Mutating a minibinder against a DUF6314 domain-containing protein

The target, a DUF6314 domain-containing protein from Pseudomonadota: MEPGGAQLHGDAVFARFGEGALAYRESGILTLADGRVFSACRQYRYRLSEDSVVVEFADGPHIGTQFLSLSFSRTDTGLEASGVYACGDDTYHATYRILGPAAFEVVIMVQGPAKAYELVSRYSRSG

The starting binder: DYRVEQRIVRFEDGVLLAAEYPRGARPPDRIRLELADGSAVVLEPIFRLRSSDDGPVDVFWVPREDEERVRRALERYLASL

Backbone model:
Amino acid sequence: MEPGGAQLHGDAVFARFGEGALAYRESGILTLADGRVFSACRQYRYRLSEDSVVVEFADGPHIGTQFLSLSFSRTDTGLEASGVYACGDDTYHATYRILGPAAFEVVIMVQGPAKAYELVSRYSRSG
Amino acid sequence: DYRVEQRIVRFEDGVLLAAEYPRGARPPDRIRLELADGSAVVLEPIFRLRSSDDGPVDVFWVPREDEERVRRALERYLASL
Repeated sequence: MEPGGAQLHGDAVFARFGEGALAYRESGILTLADGRVFSACRQYRYRLSEDSVVVEFADGPHIGTQFLSLSFSRTDTGLEASGVYACGDDTYHATYRILGPAAFEVVIMVQGPAKAYELVSRYSRSG
Repeated sequence: DYRVEQRIVRFEDGVLLAAEYPRGARPPDRIRLELADGSAVVLEPIFRLRSSDDGPVDVFWVPREDEERVRRALERYLASL
């Protein structure tokens, strides 16, 4: 593990939530570079339409508000969408890539006056 | 059902500092810390987590040049709770 970094290993579940929506729940263990471990939990709601998805916060201080609006298009490697979220002076650039029926990836680049980091999340389906 | 692996790619001049709160505490969404030189910094957590004792834990990204000053101020803040 690189100094100053962090790693999460866990599970994410999408469950049907009414018409045209999925409840997303992520839980796992986050490990800091110094070896300390903490449990992590994150929730979103995904609202689906034909080729687009709106992601809303389902936990935290902004619960119920929009995080991302994603319109998927086909690329050489699969379906891809990007979105931008502005929080104060910070900007979050997210890219979703659908790699196949059992895998997808989300990359979030965070930039602001006092922070600059990148989150890479890889999802795989068991079975 | 998905397995998820998440990684932070740190930038070369930063560190992560963790603030472990007592069980049952409600940490603020941001904290203002007074540094030893009289200046102040406002921090927002990049992760909001739980310890093994089920206490809240906030993790902050801090520039390396500020690490020691912010760490000491954070320790004082937590000790005052």

Nothing here was tested at the bench: all structures and effects on binding are a model's predictions.

The first design makes the mutation F11→A in a binder loop, where phenylalanine rests against target A116 and Y117. What does this do to predicted binding? It improves it greatly, and the mutation is kept. Alanine lies against target G4, and binder L16 and S51 gain contacts with target A6 and F38. Removing the ring may let the binder settle more closely.

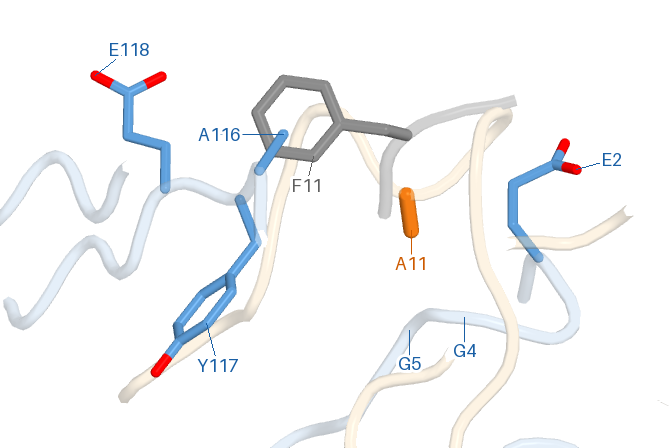
F11→A near target G4, A116 and Y117, with the old side chain gray, the new one orange and target residues blue. The close-ups each come from a single predicted structure, whose polar contacts are dashed; only those that persist from model to model count as bonds in the text.

Binder I8, in the first strand, makes a backbone hydrogen bond with target A6 and touches Y117. Is predicted binding preserved, improved or reduced following I8→D? It is much improved, and this mutation is also kept. Aspartate hydrogen-bonds to target Q7, and its backbone now pairs with V120. The strand appears to shift register, with binder V9 taking over the pairing with target A6 and position 8 moving into surroundings that suit a polar group.

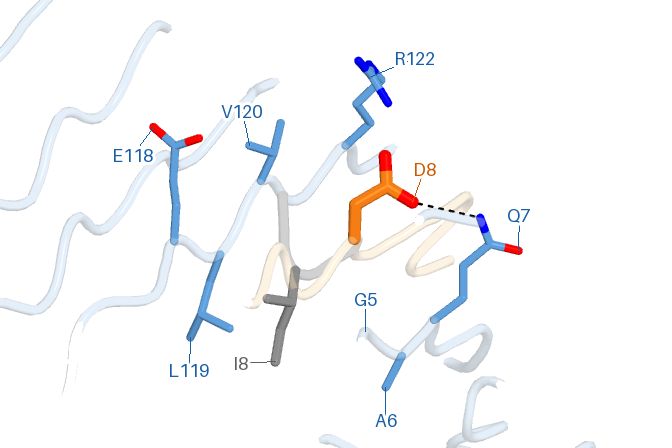
I8→D with target A6, Q7 and V120.

Binder A11 now only grazes the target around G4, G5 and Y117. Would the A11→L variant be expected to bind better or worse than the best design so far? Worse, so alanine stays. Leucine presses against target G4 and G5. Like the original phenylalanine, it may be too bulky for this loop to sit well.

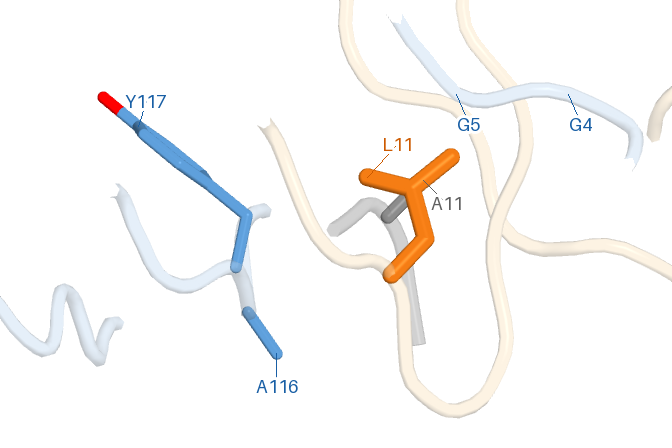
A11→L with target G4, G5, A116 and Y117.

Binder S51, in the fifth strand, lies against target F38. Can S51→L be regarded as beneficial for engaging the target? No, it is predicted to be very detrimental and is dropped. Leucine contacts target S39 instead, while binder L16 and L49 lose target L32 and L30. The larger side chain probably pushes the binder off this hydrophobic patch.

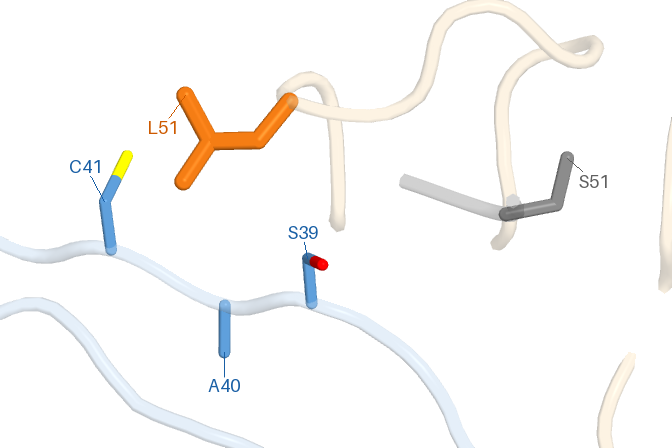
S51→L near target S39, A40 and C41, with the old binder laid onto the new pose.

The next design is Y2→W/A11→F. Binder Y2 pairs with the backbone of target A12 and nestles among F14, F104 and Y123 to R125, while binder A11 has only glancing contacts. What is the predicted effect on binding? It is badly impaired, and the pair is rejected. Tryptophan additionally reaches target A102 and A103, and phenylalanine meets G4, G5 and Y117. The earlier results make bulk at position 11 the likelier culprit, though this design cannot separate the two.

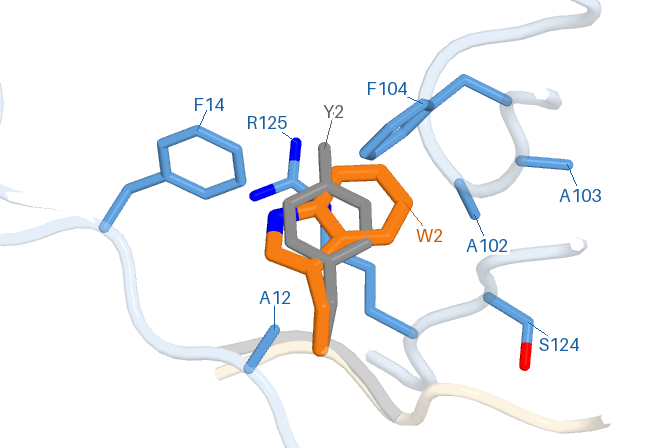
Y2→W with target A12, F14, A102, A103 and F104.

Binder R50 hydrogen-bonds to target S39 through the backbone. After R50→L, is modelled binding preserved, improved or reduced? It is sharply reduced, so arginine remains. Leucine hardly reaches S39, and binder L16 loses target L32. Leucine could in principle make the same backbone bonds, so the contacts do not explain why they break.

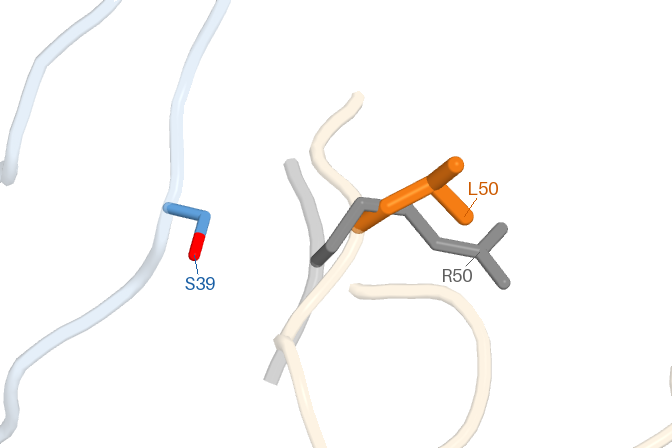
R50→L beside target S39.

Binder E5 has backbone hydrogen bonds with target H9 and R122 and a further bond to S124. Would E5→W bind better or worse than the best design so far? It is predicted to bind worse and is set aside. Tryptophan only brushes H9 and R122, and binder V4 loses target L8 and E26. A large ring in this polar spot seems to disturb the strand pairing.

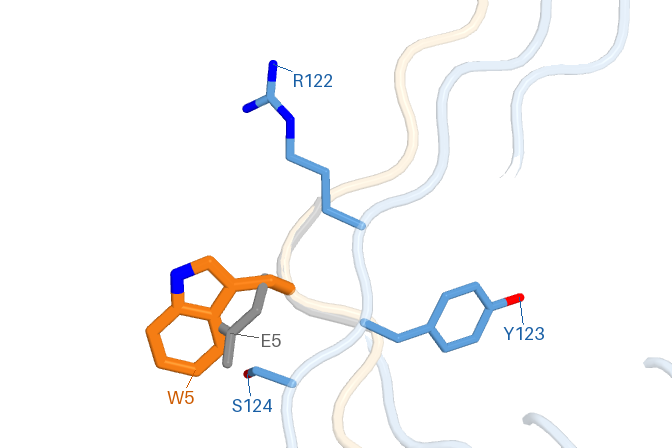
E5→W with target R122, Y123 and S124.

Binder L49 sits on target L30, F38 and A40. Does L49→Q benefit engagement of the target? No, the prediction is a large loss, and leucine stays. Glutamine keeps F38 and hydrogen-bonds to S39, but gives up L30 and A40. One polar bond is probably poor compensation for uncovering a hydrophobic surface.

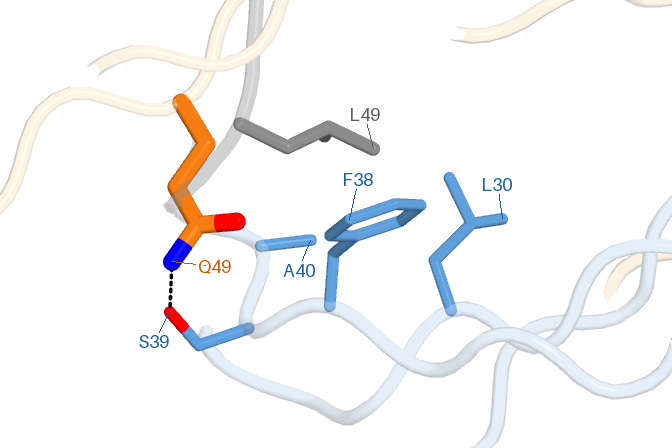
L49→Q with target L30, F38, S39 and A40.

Binder V4 pairs with the backbone of target G10 and fits among L8, E26 and Y123. What does V4→E do to predicted binding? It impairs it severely and is discarded. No reliable pose emerges, so the new contacts are unknown. Putting a negative charge in a snug site beside target E26 is a plausible cause.

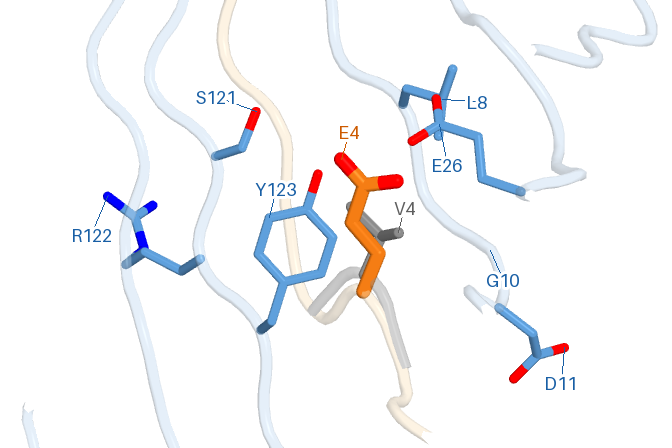
V4→E with target L8, G10, E26 and Y123.

In the binder, R3 forms a salt bridge with target D11, while R10 forms one with target E118 and touches E2 and V120. Is predicted binding preserved, improved or reduced following R3→M/R10→E? It is greatly reduced, and both arginines stay. The backbone bonds to target S124 and E118 survive, but both salt bridges vanish, and position 10 now carries the same charge as the nearby target glutamates. Lost charge complementarity is the likely reason, though neither mutation is isolated.

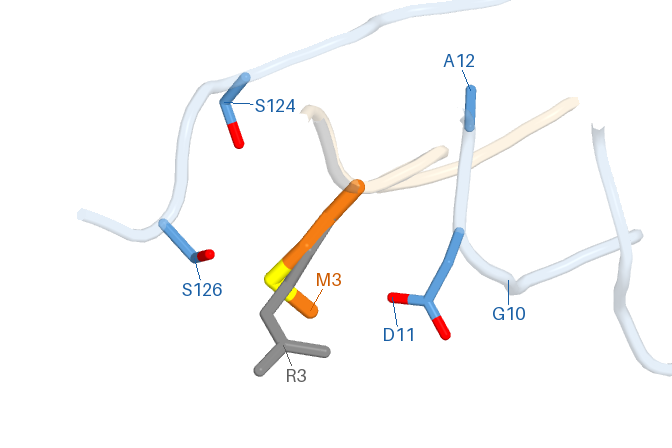
R3→M with target D11, S124 and S126.

Another design combines E5→N/R50→A, where binder E5 bonds to target H9, R122 and S124, and binder R50 to target S39. Would it be expected to bind better or worse than the best design so far? Far worse, so it is not carried forward. Asparagine keeps the glutamate's hydrogen bonds, whereas alanine scarcely contacts S39. The resemblance to R50→L suggests position 50 is responsible, without proving it.

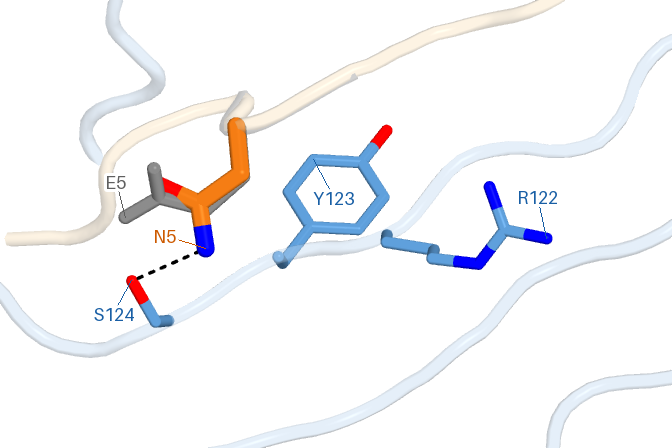
E5→N with target R122, Y123 and S124.

Binder Y2 lies against target F14, F104 and their neighbours, and binder V9 pairs with target A6 and touches L119. Can Y2→W/V9→I be regarded as beneficial? Yes, it is predicted to help, and both mutations are kept. Tryptophan again extends to target A102 and A103, isoleucine adds Q7, and binder D1 gains backbone bonds to target S126. Either larger side chain may fill its site better, so the credit cannot be divided. The result does strengthen the suspicion that A11→F hurt the earlier tryptophan design.

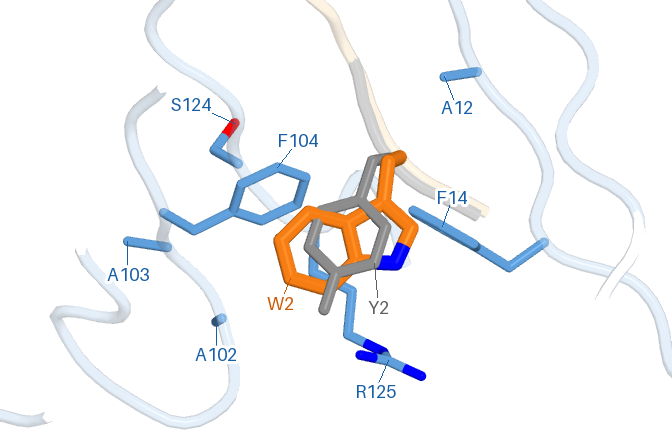
Y2→W with target F14, A102, A103, F104 and R125.

Binder E5 still bonds to target H9, R122 and S124, and rests against the last two. What does E5→D do to predicted binding? It has essentially no effect, and glutamate is retained. Aspartate packs less but makes the same hydrogen bonds, which suggests that those bonds matter more than the extra length.

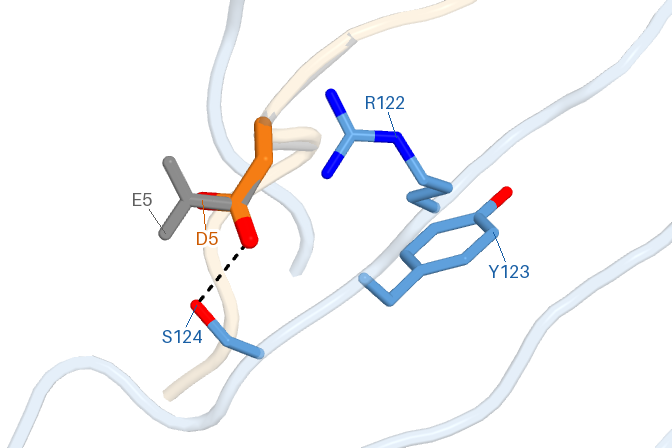
E5→D with target R122, Y123 and S124.

Binder D8 hydrogen-bonds to target Q7 and pairs with V120, while binder L49 covers target L30, F38 and A40. Following D8→L/L49→F, is modelled binding preserved, improved or reduced? It is strongly reduced, and the pair is dropped. Leucine touches Q7 without the hydrogen bond, phenylalanine loses F38, and binder R50 loses its backbone pairing with target S39. A lost polar bond, an ill-fitting ring or both could be responsible.

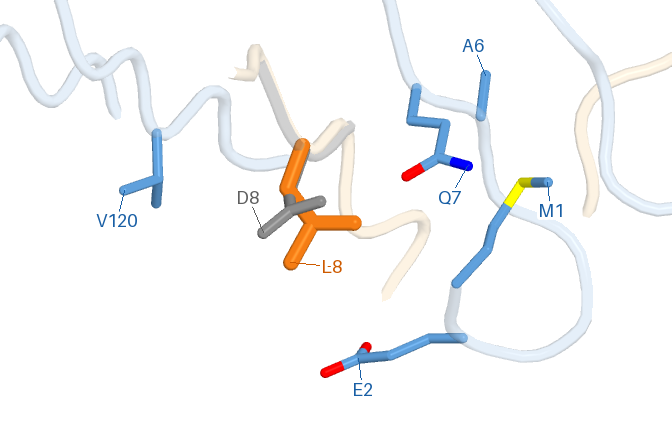
D8→L with target A6, Q7 and V120.

Binder D1 makes backbone bonds to target S126, and binder R64, in a helix, just skims target P3. Would D1→N/R64→P bind better or worse than the best design so far? The prediction is worse, so neither is kept. Asparagine loses the S126 bonds, proline has no stable target contact, and binder W61 loses target Y117. Proline may distort the helix, or the end of the chain may loosen, and this design cannot tell which.

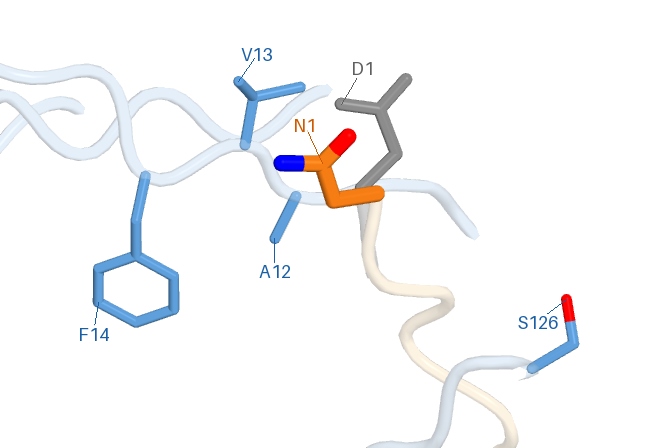
D1→N with target A12, V13, F14 and S126.

Binder V4 remains paired with target G10, among L8, E26 and Y123. Is V4→P beneficial for engaging the target? No, it is predicted to be highly detrimental, and valine stays. Proline makes only faint contacts, and binder D1 and W2 lose hold of target S126 and the packing against A12, respectively. Proline has no backbone NH to donate, so it probably breaks the strand pairing and loosens its neighbours.

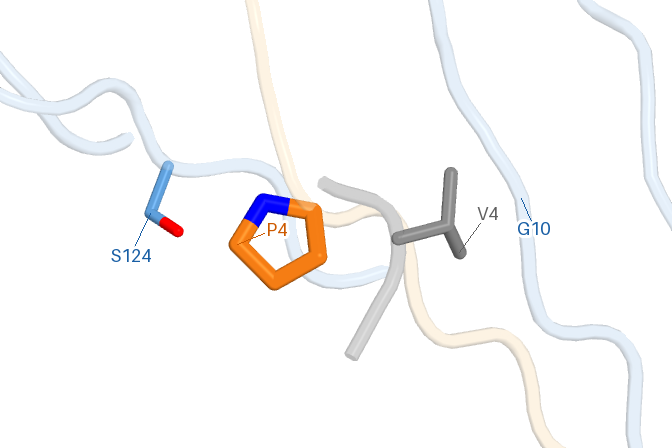
V4→P near target G10 and S124, with the old binder laid onto the new pose.

Binder V15, in the second strand, touches target G4. What does V15→L do to predicted binding? It makes no real difference, and valine is retained. Leucine touches the same glycine, so the extra carbon apparently finds little to fill.

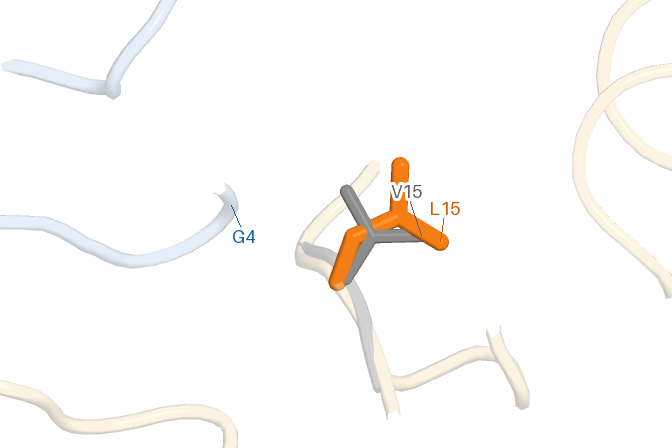
V15→L beside target G4.

The best design overall carries Y2→W/I8→D/V9→I/F11→A. It has a confidently modelled interface and is predicted to bind far better than the starting binder.

Its sequence: DWRVEQRDIRAEDGVLLAAEYPRGARPPDRIRLELADGSAVVLEPIFRLRSSDDGPVDVFWVPREDEERVRRALERYLASL

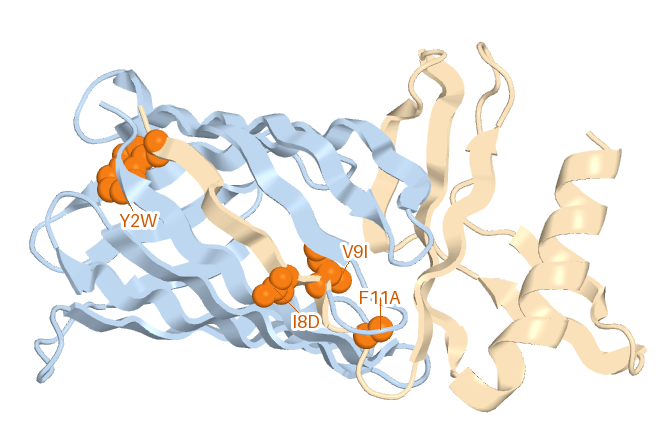
The final complex, with the target pale blue, the binder pale orange and side chains that differ from the start as orange spheres.

The predictions favor a binder whose first strand pairs with two stretches of the target, A6 to A12 and E118 to S126. Along that strand they favor an aromatic residue at position 2 against target F14 and F104, valine at 4, an acidic hydrogen-bonding residue at 5, aspartate at 8 near target Q7, and a branched hydrophobic residue at 9. Tryptophan at 2 and isoleucine at 9 are supported only as a pair, as are the arginines at 3 and 10 near the target's acidic residues. Loop position 11 does best with a small side chain.

A second patch, around target L30, F38, S39 and A40, favors leucine at binder position 49, arginine at 50 with its backbone pairing intact, and the small serine at 51. The predictions argue against bulky hydrophobic residues at 5, 11 and 51, glutamate or proline at 4, and a polar replacement for the leucine at 49.